A tyrosine on a surface helix sits at the centre of the binding site on this target, a histidine phosphatase family protein from Desulfobacteraceae. The 74-residue minibinder meets the site with two helices and an acidic tail. All structures and effects on binding are model predictions, and none has been measured.

Target sequence: MRPQEKIRDTETINTITGLLEQGVEKMSVIMRHSDRLFHKDSAMEPFMGLTEKGKDAAMQLGSSLPAPPRKPRFFSSTFGRCIETAYLIDKGFTKAHKIFNGHNVQAMELAPFYIINPPKAIAMVSETGNPVFLREWFDNKINESVMLNPEAAANRIAEFMTDQLKGLHSGEIAINVSHDWNLFPLKEFKLGLPHETFGMVGYLESVVIFERGGKAHMTSYQMAEKGLETVCL

Starting binder and first baseline: DEENKYFKKQFKRLKKDMEKELEEALENGSPADLIKALFDIQESYVAKLSALYDEYYEYQKERGKFDDDFDFDL

Folding the sequences together gives this model.
Amino acid sequence: MRPQEKIRDTETINTITGLLEQGVEKMSVIMRHSDRLFHKDSAMEPFMGLTEKGKDAAMQLGSSLPAPPRKPRFFSSTFGRCIETAYLIDKGFTKAHKIFNGHNVQAMELAPFYIINPPKAIAMVSETGNPVFLREWFDNKINESVMLNPEAAANRIAEFMTDQLKGLHSGEIAINVSHDWNLFPLKEFKLGLPHETFGMVGYLESVVIFERGGKAHMTSYQMAEKGLETVCL
Amino acid sequence: DEENKYFKKQFKRLKKDMEKELEEALENGSPADLIKALFDIQESYVAKLSALYDEYYEYQKERGKFDDDFDFDL
Repeated sequence: MRPQEKIRDTETINTITGLLEQGVEKMSVIMRHSDRLFHKDSAMEPFMGLTEKGKDAAMQLGSSLPAPPRKPRFFSSTFGRCIETAYLIDKGFTKAHKIFNGHNVQAMELAPFYIINPPKAIAMVSETGNPVFLREWFDNKINESVMLNPEAAANRIAEFMTDQLKGLHSGEIAINVSHDWNLFPLKEFKLGLPHETFGMVGYLESVVIFERGGKAHMTSYQMAEKGLETVCL
Repeated sequence: DEENKYFKKQFKRLKKDMEKELEEALENGSPADLIKALFDIQESYVAKLSALYDEYYEYQKERGKFDDDFDFDL
């Protein structure tokens, strides 16, 4: 039986459009790649691509992005499924609006840079499962020879997105395609959204950094659903 | 058309070449050498994949249309 992880393209689009309606002029969006194929051999996992459902969802998200003169800018993890997700989002936007956006740029902050010893991390996750491993990581119970300090990881991702935001022009939206483990630390340490309460990160689920009053703010669809204010960084 | 067939062939070849490199690394490496080999294969594959996507996208842009039926099978 496959995990029941939802596709959150609608919630991501609603977050983006809601911020635009509030007068936000530029934003940096980090999202999990789309629905993906799995392999029983962990050595093959980095090479697993998107399902047909995942390809369709990425295209649909792209076609639903804000219309011109708003302009998406694409970035991704070094993993193929993240590159493919970014490409398909861009393709969806281009089909809807006949505007070509160019390069999908890879960034290490969007990859699993916080995994220092992958074989040991994989073994520990296999023993405990994802939710327990993530809590042990966030509680600093995982040796830093195996996993980077989790708050340092969250800070590095947020700093990458904030620096990216500073480089954007008004009307630009950076689309960063990444992994669920890049979002979990942001949700835990920046948004106060622990995974035990708010669940696992869905496909195309996002966290958004935007500028308001000259300051960087962070939010997600779950913040809005709970009536919580955005977090000033 | 001939350019679409060329690109679809290039995506298939890239995937096949990556799979061959991976199979060879799994058969021939020591544990330490295997970890480095897998990272190197992934890095090379994603660089080539990204470049091929960009090249195909520029080709589509020059045509002014998208080919709705292409599938990269990644």

## Candidate 1

L26M+Y45H replaces binder Leu26 in helix 1, which has no stable target contact, and Tyr45 in helix 2, which grazes target Phe47. The predicted effect on binding is neutral, and the baseline stands. Met26 just reaches target Asp41 and His45 has no lasting partner, so one marginal contact apparently replaces another.

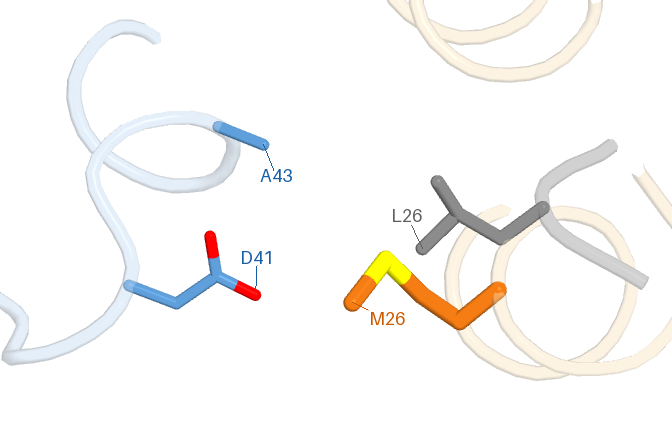
L26M near target Asp41 and Ala43, with the old side chain gray, the new one orange and target residues blue. Throughout, dashed lines are the polar contacts of just the one model drawn; the text goes by what most predictions agree on, which may be fewer bonds.

## Candidate 2

L22P+L49M+Y57A+D67E spans both helices and the tail. Binder Leu22 rests on target Met44 and Phe47, and Leu49 grazes Gly80. Binder Tyr57 lies against target Tyr87 and Phe100 and hydrogen-bonds to Asp90, while Asp67 has a backbone hydrogen bond with Lys91. The change decreases predicted affinity and is dropped. No reliable pose emerges, but proline may disrupt helix 1.

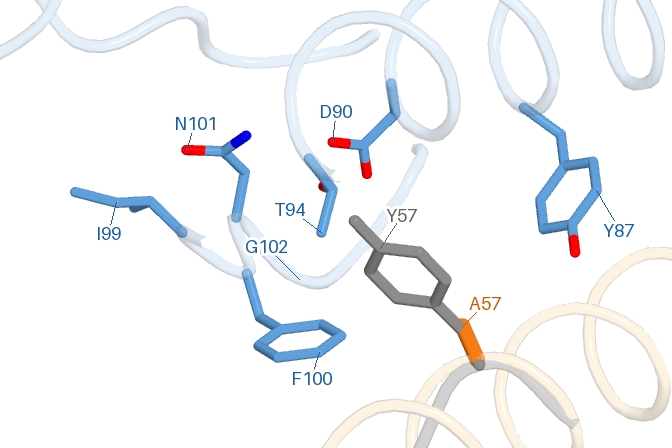
Y57A laid onto the earlier pose, near target Tyr87, Asp90 and Phe100.

## Candidate 3

L22F+D54Y+Y57W+L74Y revisits binder Leu22 and Tyr57. It also replaces Asp54, which skims target His103 and Asn104, and Leu74, which rests on target Glu84. With these in place, the binder is predicted to underperform the baseline. Its placement is uncertain, so crowding by the larger rings is only a possibility.

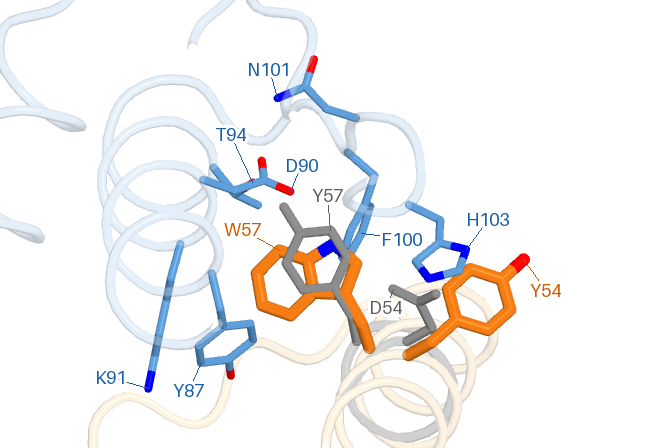
Y57W+D54Y near target Tyr87, Phe100 and His103.

## Candidate 4

Q42T+L49R+S50N+K61R alters helix 2, where Gln42 meets target Phe47 and Phe79, Leu49 grazes Gly80, Ser50 hydrogen-bonds to Gln106 and Lys61 lies on Phe100. Modelled binding is worse than the baseline's. The pose is unresolved, though arginine may be too bulky or polar beside target Gly80.

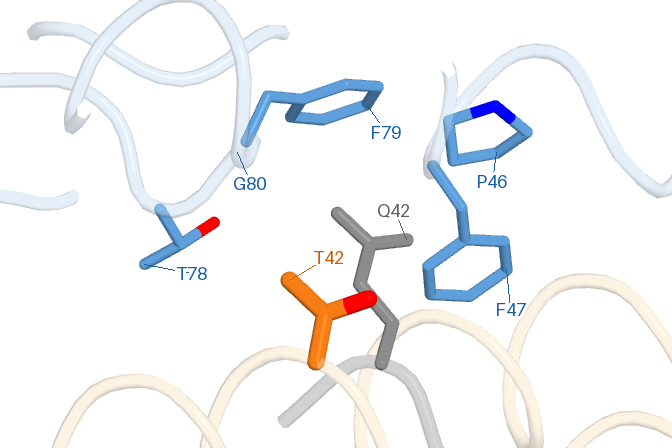
Q42T near target Pro46, Phe47 and Phe79.

## Candidate 5

I35Q+V46N+Q60N+F72W replaces binder Ile35 on target Pro119, Val46 on Thr78 and Ile83, Gln60 at the edge of Phe100, and tail residue Phe72 on Tyr87. Computed scoring places it far above the starting design, and it becomes the baseline.

Binder Asn46 hydrogen-bonds to the backbone of target Thr78 and Gly80. Gln35 keeps target Pro119, Asn60 settles on Phe100 and Trp72 meets Leu88. Binder Tyr57 also gains a hydrogen bond to the target's Asn101 backbone. Asparagine plausibly helps by satisfying backbone groups that valine cannot, but no replacement is tested alone.

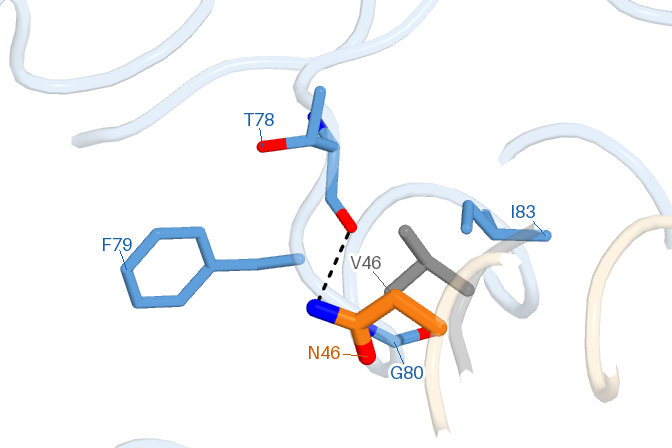
V46N near target Thr78, Phe79, Gly80 and Ile83.

## Candidate 6

L49Y+E58R+F66L+D73S replaces binder Leu49 on target Gly80 and Glu58, which hydrogen-bonds to His103. In the tail, Phe66 nestles against target Thr94, Lys98 and Phe100, and Asp73 sits near the like-charged Glu52. The predicted effect on binding is strongly detrimental.

Arg58 loses target His103 and Leu66 loses Lys98, while binder Tyr57 leaves Phe100. These losses seem to outweigh Ser73's new hydrogen bonds to target Lys55 and Glu84.

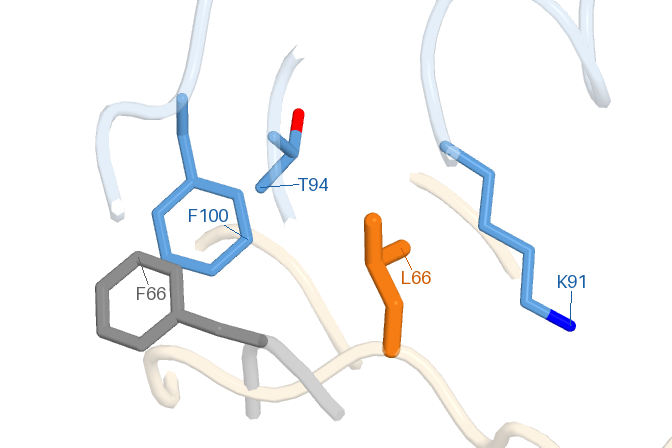
F66L near target Lys91, Thr94 and Phe100, with the old binder laid onto the new pose.

## Candidate 7

F66H+D68K changes binder Phe66 again, along with Asp68, which forms a salt bridge with target Lys91. The pair sharply decreases predicted affinity. His66 keeps the same neighbours but is more polar, and Lys68 only brushes target Lys91 and Lys95. Placing a positive charge beside these lysines is a likely cost, although histidine may contribute.

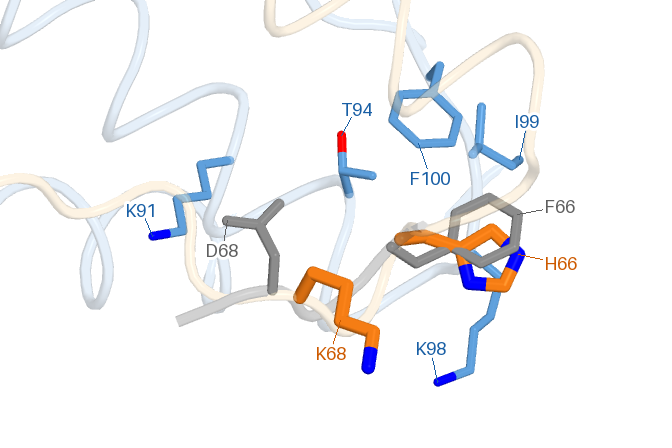
F66H+D68K near target Lys91, Thr94, Lys98 and Phe100.

## Candidate 8

Q35R+N46D+E58A+K61E alters the helix 2 residues that contact target Pro119, Thr78 through Gly80, His103 and Phe100, respectively. With these in place, the binder is expected to underperform the baseline by a wide margin.

Asp46 keeps the hydrogen bond to target Gly80 but loses that to Thr78, probably because a carboxylate has no hydrogen to donate. Ala58 gives up target His103, and Arg35 leaves Pro119. Any of these losses could matter.

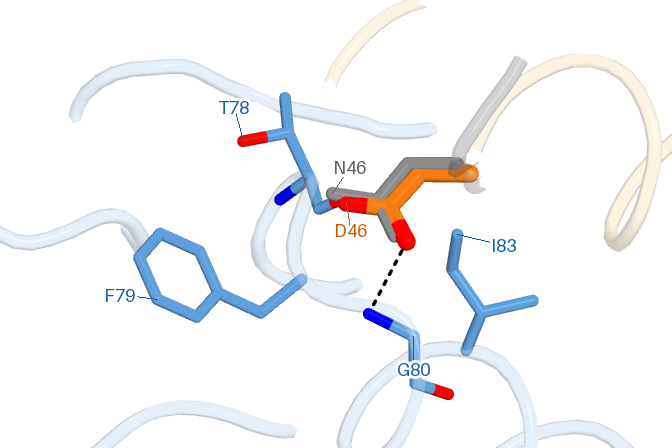
N46D near target Thr78, Phe79 and Gly80.

## Candidate 9

Y57M+N60F replaces binder Asn60, on target Phe100, and Tyr57, which touches target Tyr87, Asp90 and Phe100 and hydrogen-bonds to the Asn101 and Gly102 backbone. Predicted binding is far worse than the baseline's.

Met57 retains target Tyr87 and Phe100 without the hydrogen bonds, and Phe60 finds no steady partner. The tail also loses packing against target Lys95 and Lys98, suggesting that this whole region loosens.

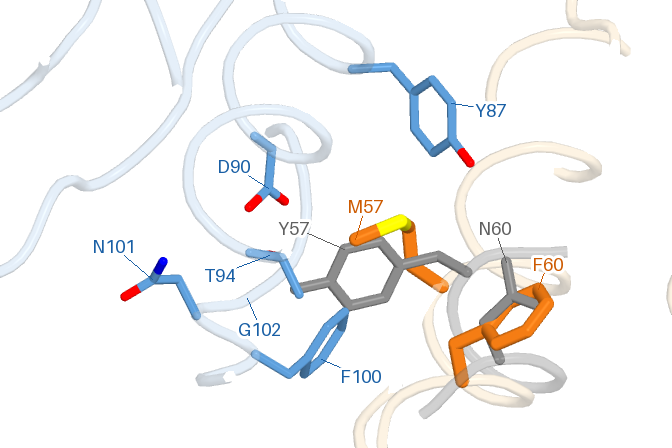
Y57M+N60F near target Tyr87, Phe100, Asn101 and Gly102.

## Candidate 10

S50A+Y53F removes two hydroxyls from helix 2, where Ser50 touches target Ile83 and hydrogen-bonds to Gln106, and Tyr53 covers Ile83, Glu84 and Tyr87. Computed scoring places it above the baseline, and both replacements are carried forward.

Phe53 keeps the same partners, whereas Ala50 makes only faint contact. Binder Phe70 gains a backbone hydrogen bond with target Lys91, and Leu74 regains Glu84. Less polar side chains may be easier to bury around target Ile83.

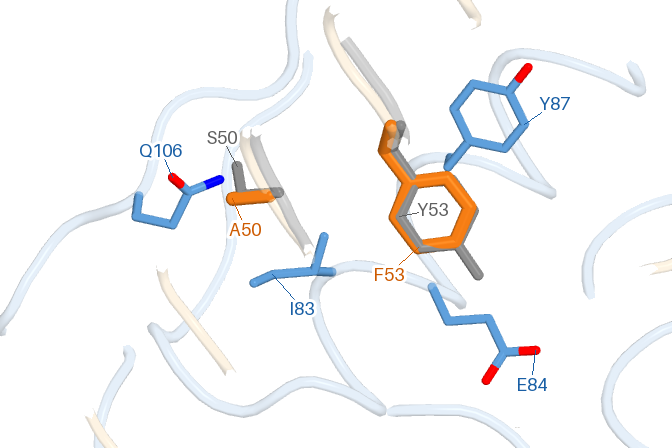
S50A+Y53F near target Ile83, Glu84, Tyr87 and Gln106.

## Candidate 11

A50I+D67E enlarges binder Ala50, which skims target Ile83 and Gln106, and Asp67, salt-bridged to target Lys95. The modelled effect on binding is detrimental.

Ile50 engages both neighbours more fully, and Glu67 switches to target Lys98. However, binder Tyr45 loses target Phe47, Tyr56 loses Tyr87, and Asp68 loses its salt bridge to Lys91. The larger side chains may shift how the binder sits.

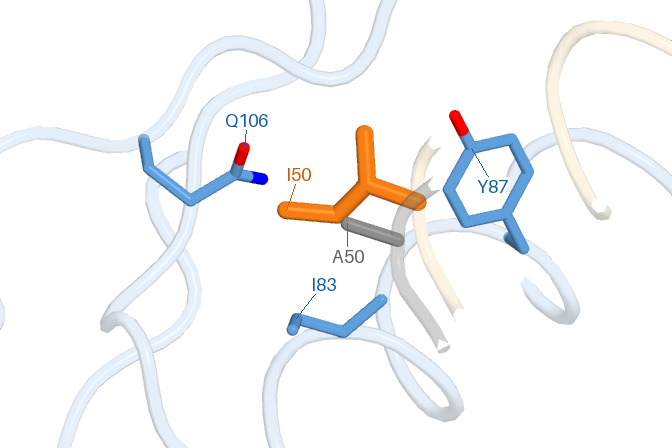
A50I near target Ile83, Tyr87 and Gln106.

## Candidate 12

I41V+N60G trims helix 2 at Ile41, on target Phe47, and Asn60, on target Phe100. The change decreases predicted affinity. Val41 keeps its contact, but Gly60 scarcely reaches its partner. Binder Tyr56 again loses its packing and Asp68 its salt bridge, perhaps because glycine destabilizes the helix ahead of the tail.

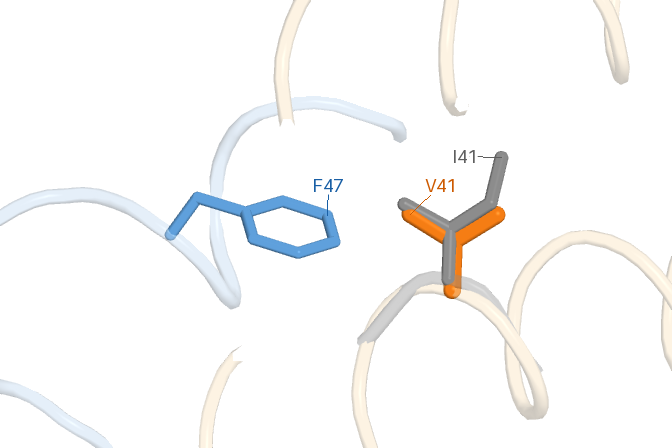
I41V beside target Phe47.

## Candidate 13

Y57E+D71F replaces binder Tyr57, which spans target Tyr87 and the loop from Phe100 to His103, and Asp71, which pairs with target Lys55 near Glu52. With both in place, the binder roughly matches the baseline in predicted binding, and neither is kept.

Glu57 retains target Tyr87 but approaches the like-charged Asp90, and Phe71 has no stable contact. Binder Phe70 gains target Met59 and Leu88, which may compensate, but the contacts do not readily explain the tie.

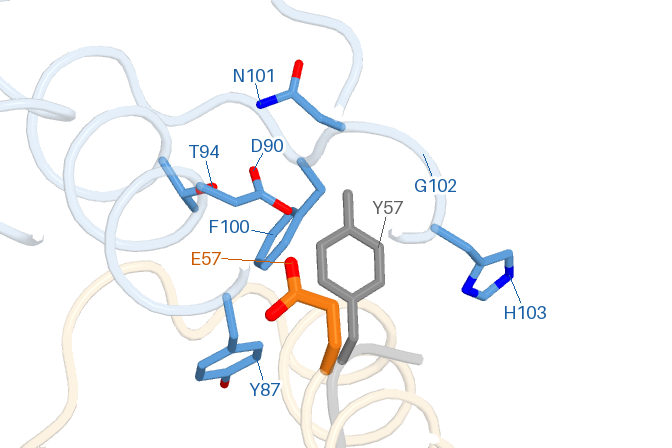
Y57E near target Tyr87, Asp90 and Phe100.

## Candidate 14

L26S+Y45W+L49P+L74E replaces binder Leu26, which grazes target Ala43, and Tyr45, Leu49 and Leu74, which rest on target Phe47, Gly80 and Glu84, respectively. Predicted binding is far worse than the baseline's. No dependable pose is found. Proline probably distorts helix 2, and Glu74 may repel target Glu84.

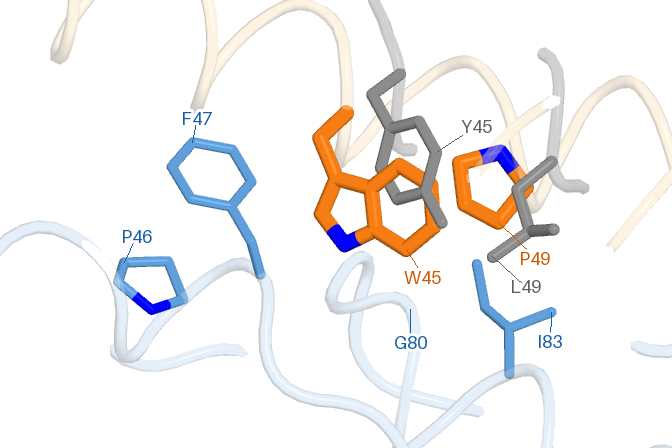
Y45W+L49P near target Phe47, Gly80 and Ile83.

## Candidate 15

E58D+F70Y shortens binder Glu58, hydrogen-bonded to target His103, and adds a hydroxyl to Phe70, which has a backbone hydrogen bond with target Lys91. Computed scoring places it above the baseline, and both replacements are kept.

Asp58 preserves the bond to target His103. Tyr70 hydrogen-bonds to target Glu84 and lies against Tyr87 and Leu88, while binder Asp68 gains hydrogen bonds with target Tyr87 and Lys91. A better-anchored tail is the likely benefit, even though binder Asn46 loses target Phe79 and Gly80, and Asn60 leaves Phe100.

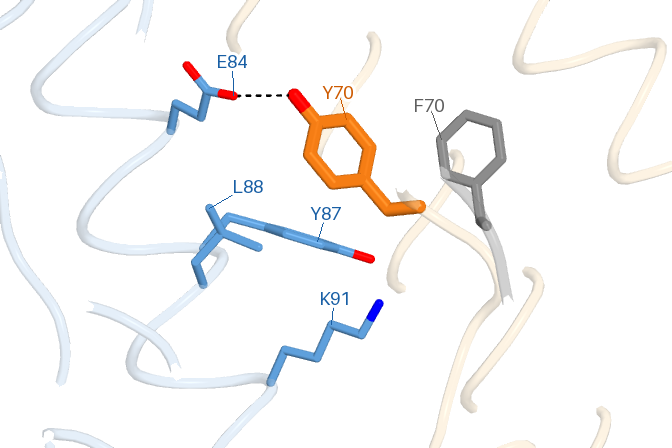
F70Y near target Glu84, Tyr87, Leu88 and Lys91.

## The resulting design

The best design carries I35Q+V46N+S50A+Y53F+E58D+Q60N+F70Y+F72W. It has a confidently modelled interface and is predicted to bind far better than the start.

Final sequence: DEENKYFKKQFKRLKKDMEKELEEALENGSPADLQKALFDIQESYNAKLAALFDEYYDYNKERGKFDDDYDWDL

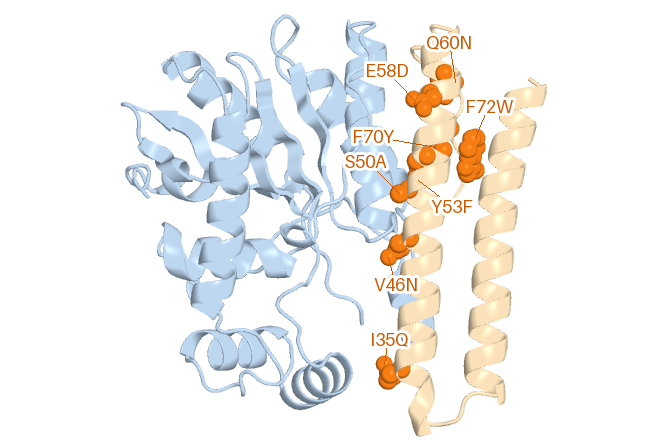
The final complex, with the target pale blue, the binder pale orange and side chains that differ from the start as orange spheres.

Because replacements come in groups, preferences at single positions are inferences. Along the helices, the predictions favor hydrophobic cover of target Phe47 by binder Met18, Leu22, Ile41 and Tyr45, and leucine at 49 against target Gly80. Beside target Ile83, they favor a small residue at 50 with phenylalanine at 53. The preferred polar contacts are an amide at 46 for the target's Thr78 backbone and a carboxylate at 58 for target His103. Binder Tyr57 makes broad contact, although one candidate does without it at no evident cost.

In the tail, the predictions favor phenylalanine at 66 against target Phe100, aspartates at 67 and 68 facing target Lys95 and Lys91, and tyrosine at 70 reaching target Glu84 and Tyr87. They disfavor candidates with proline or glycine in the helices, extra bulk at 50, a positive charge at 68, or a residue at 58 that loses hold of target His103.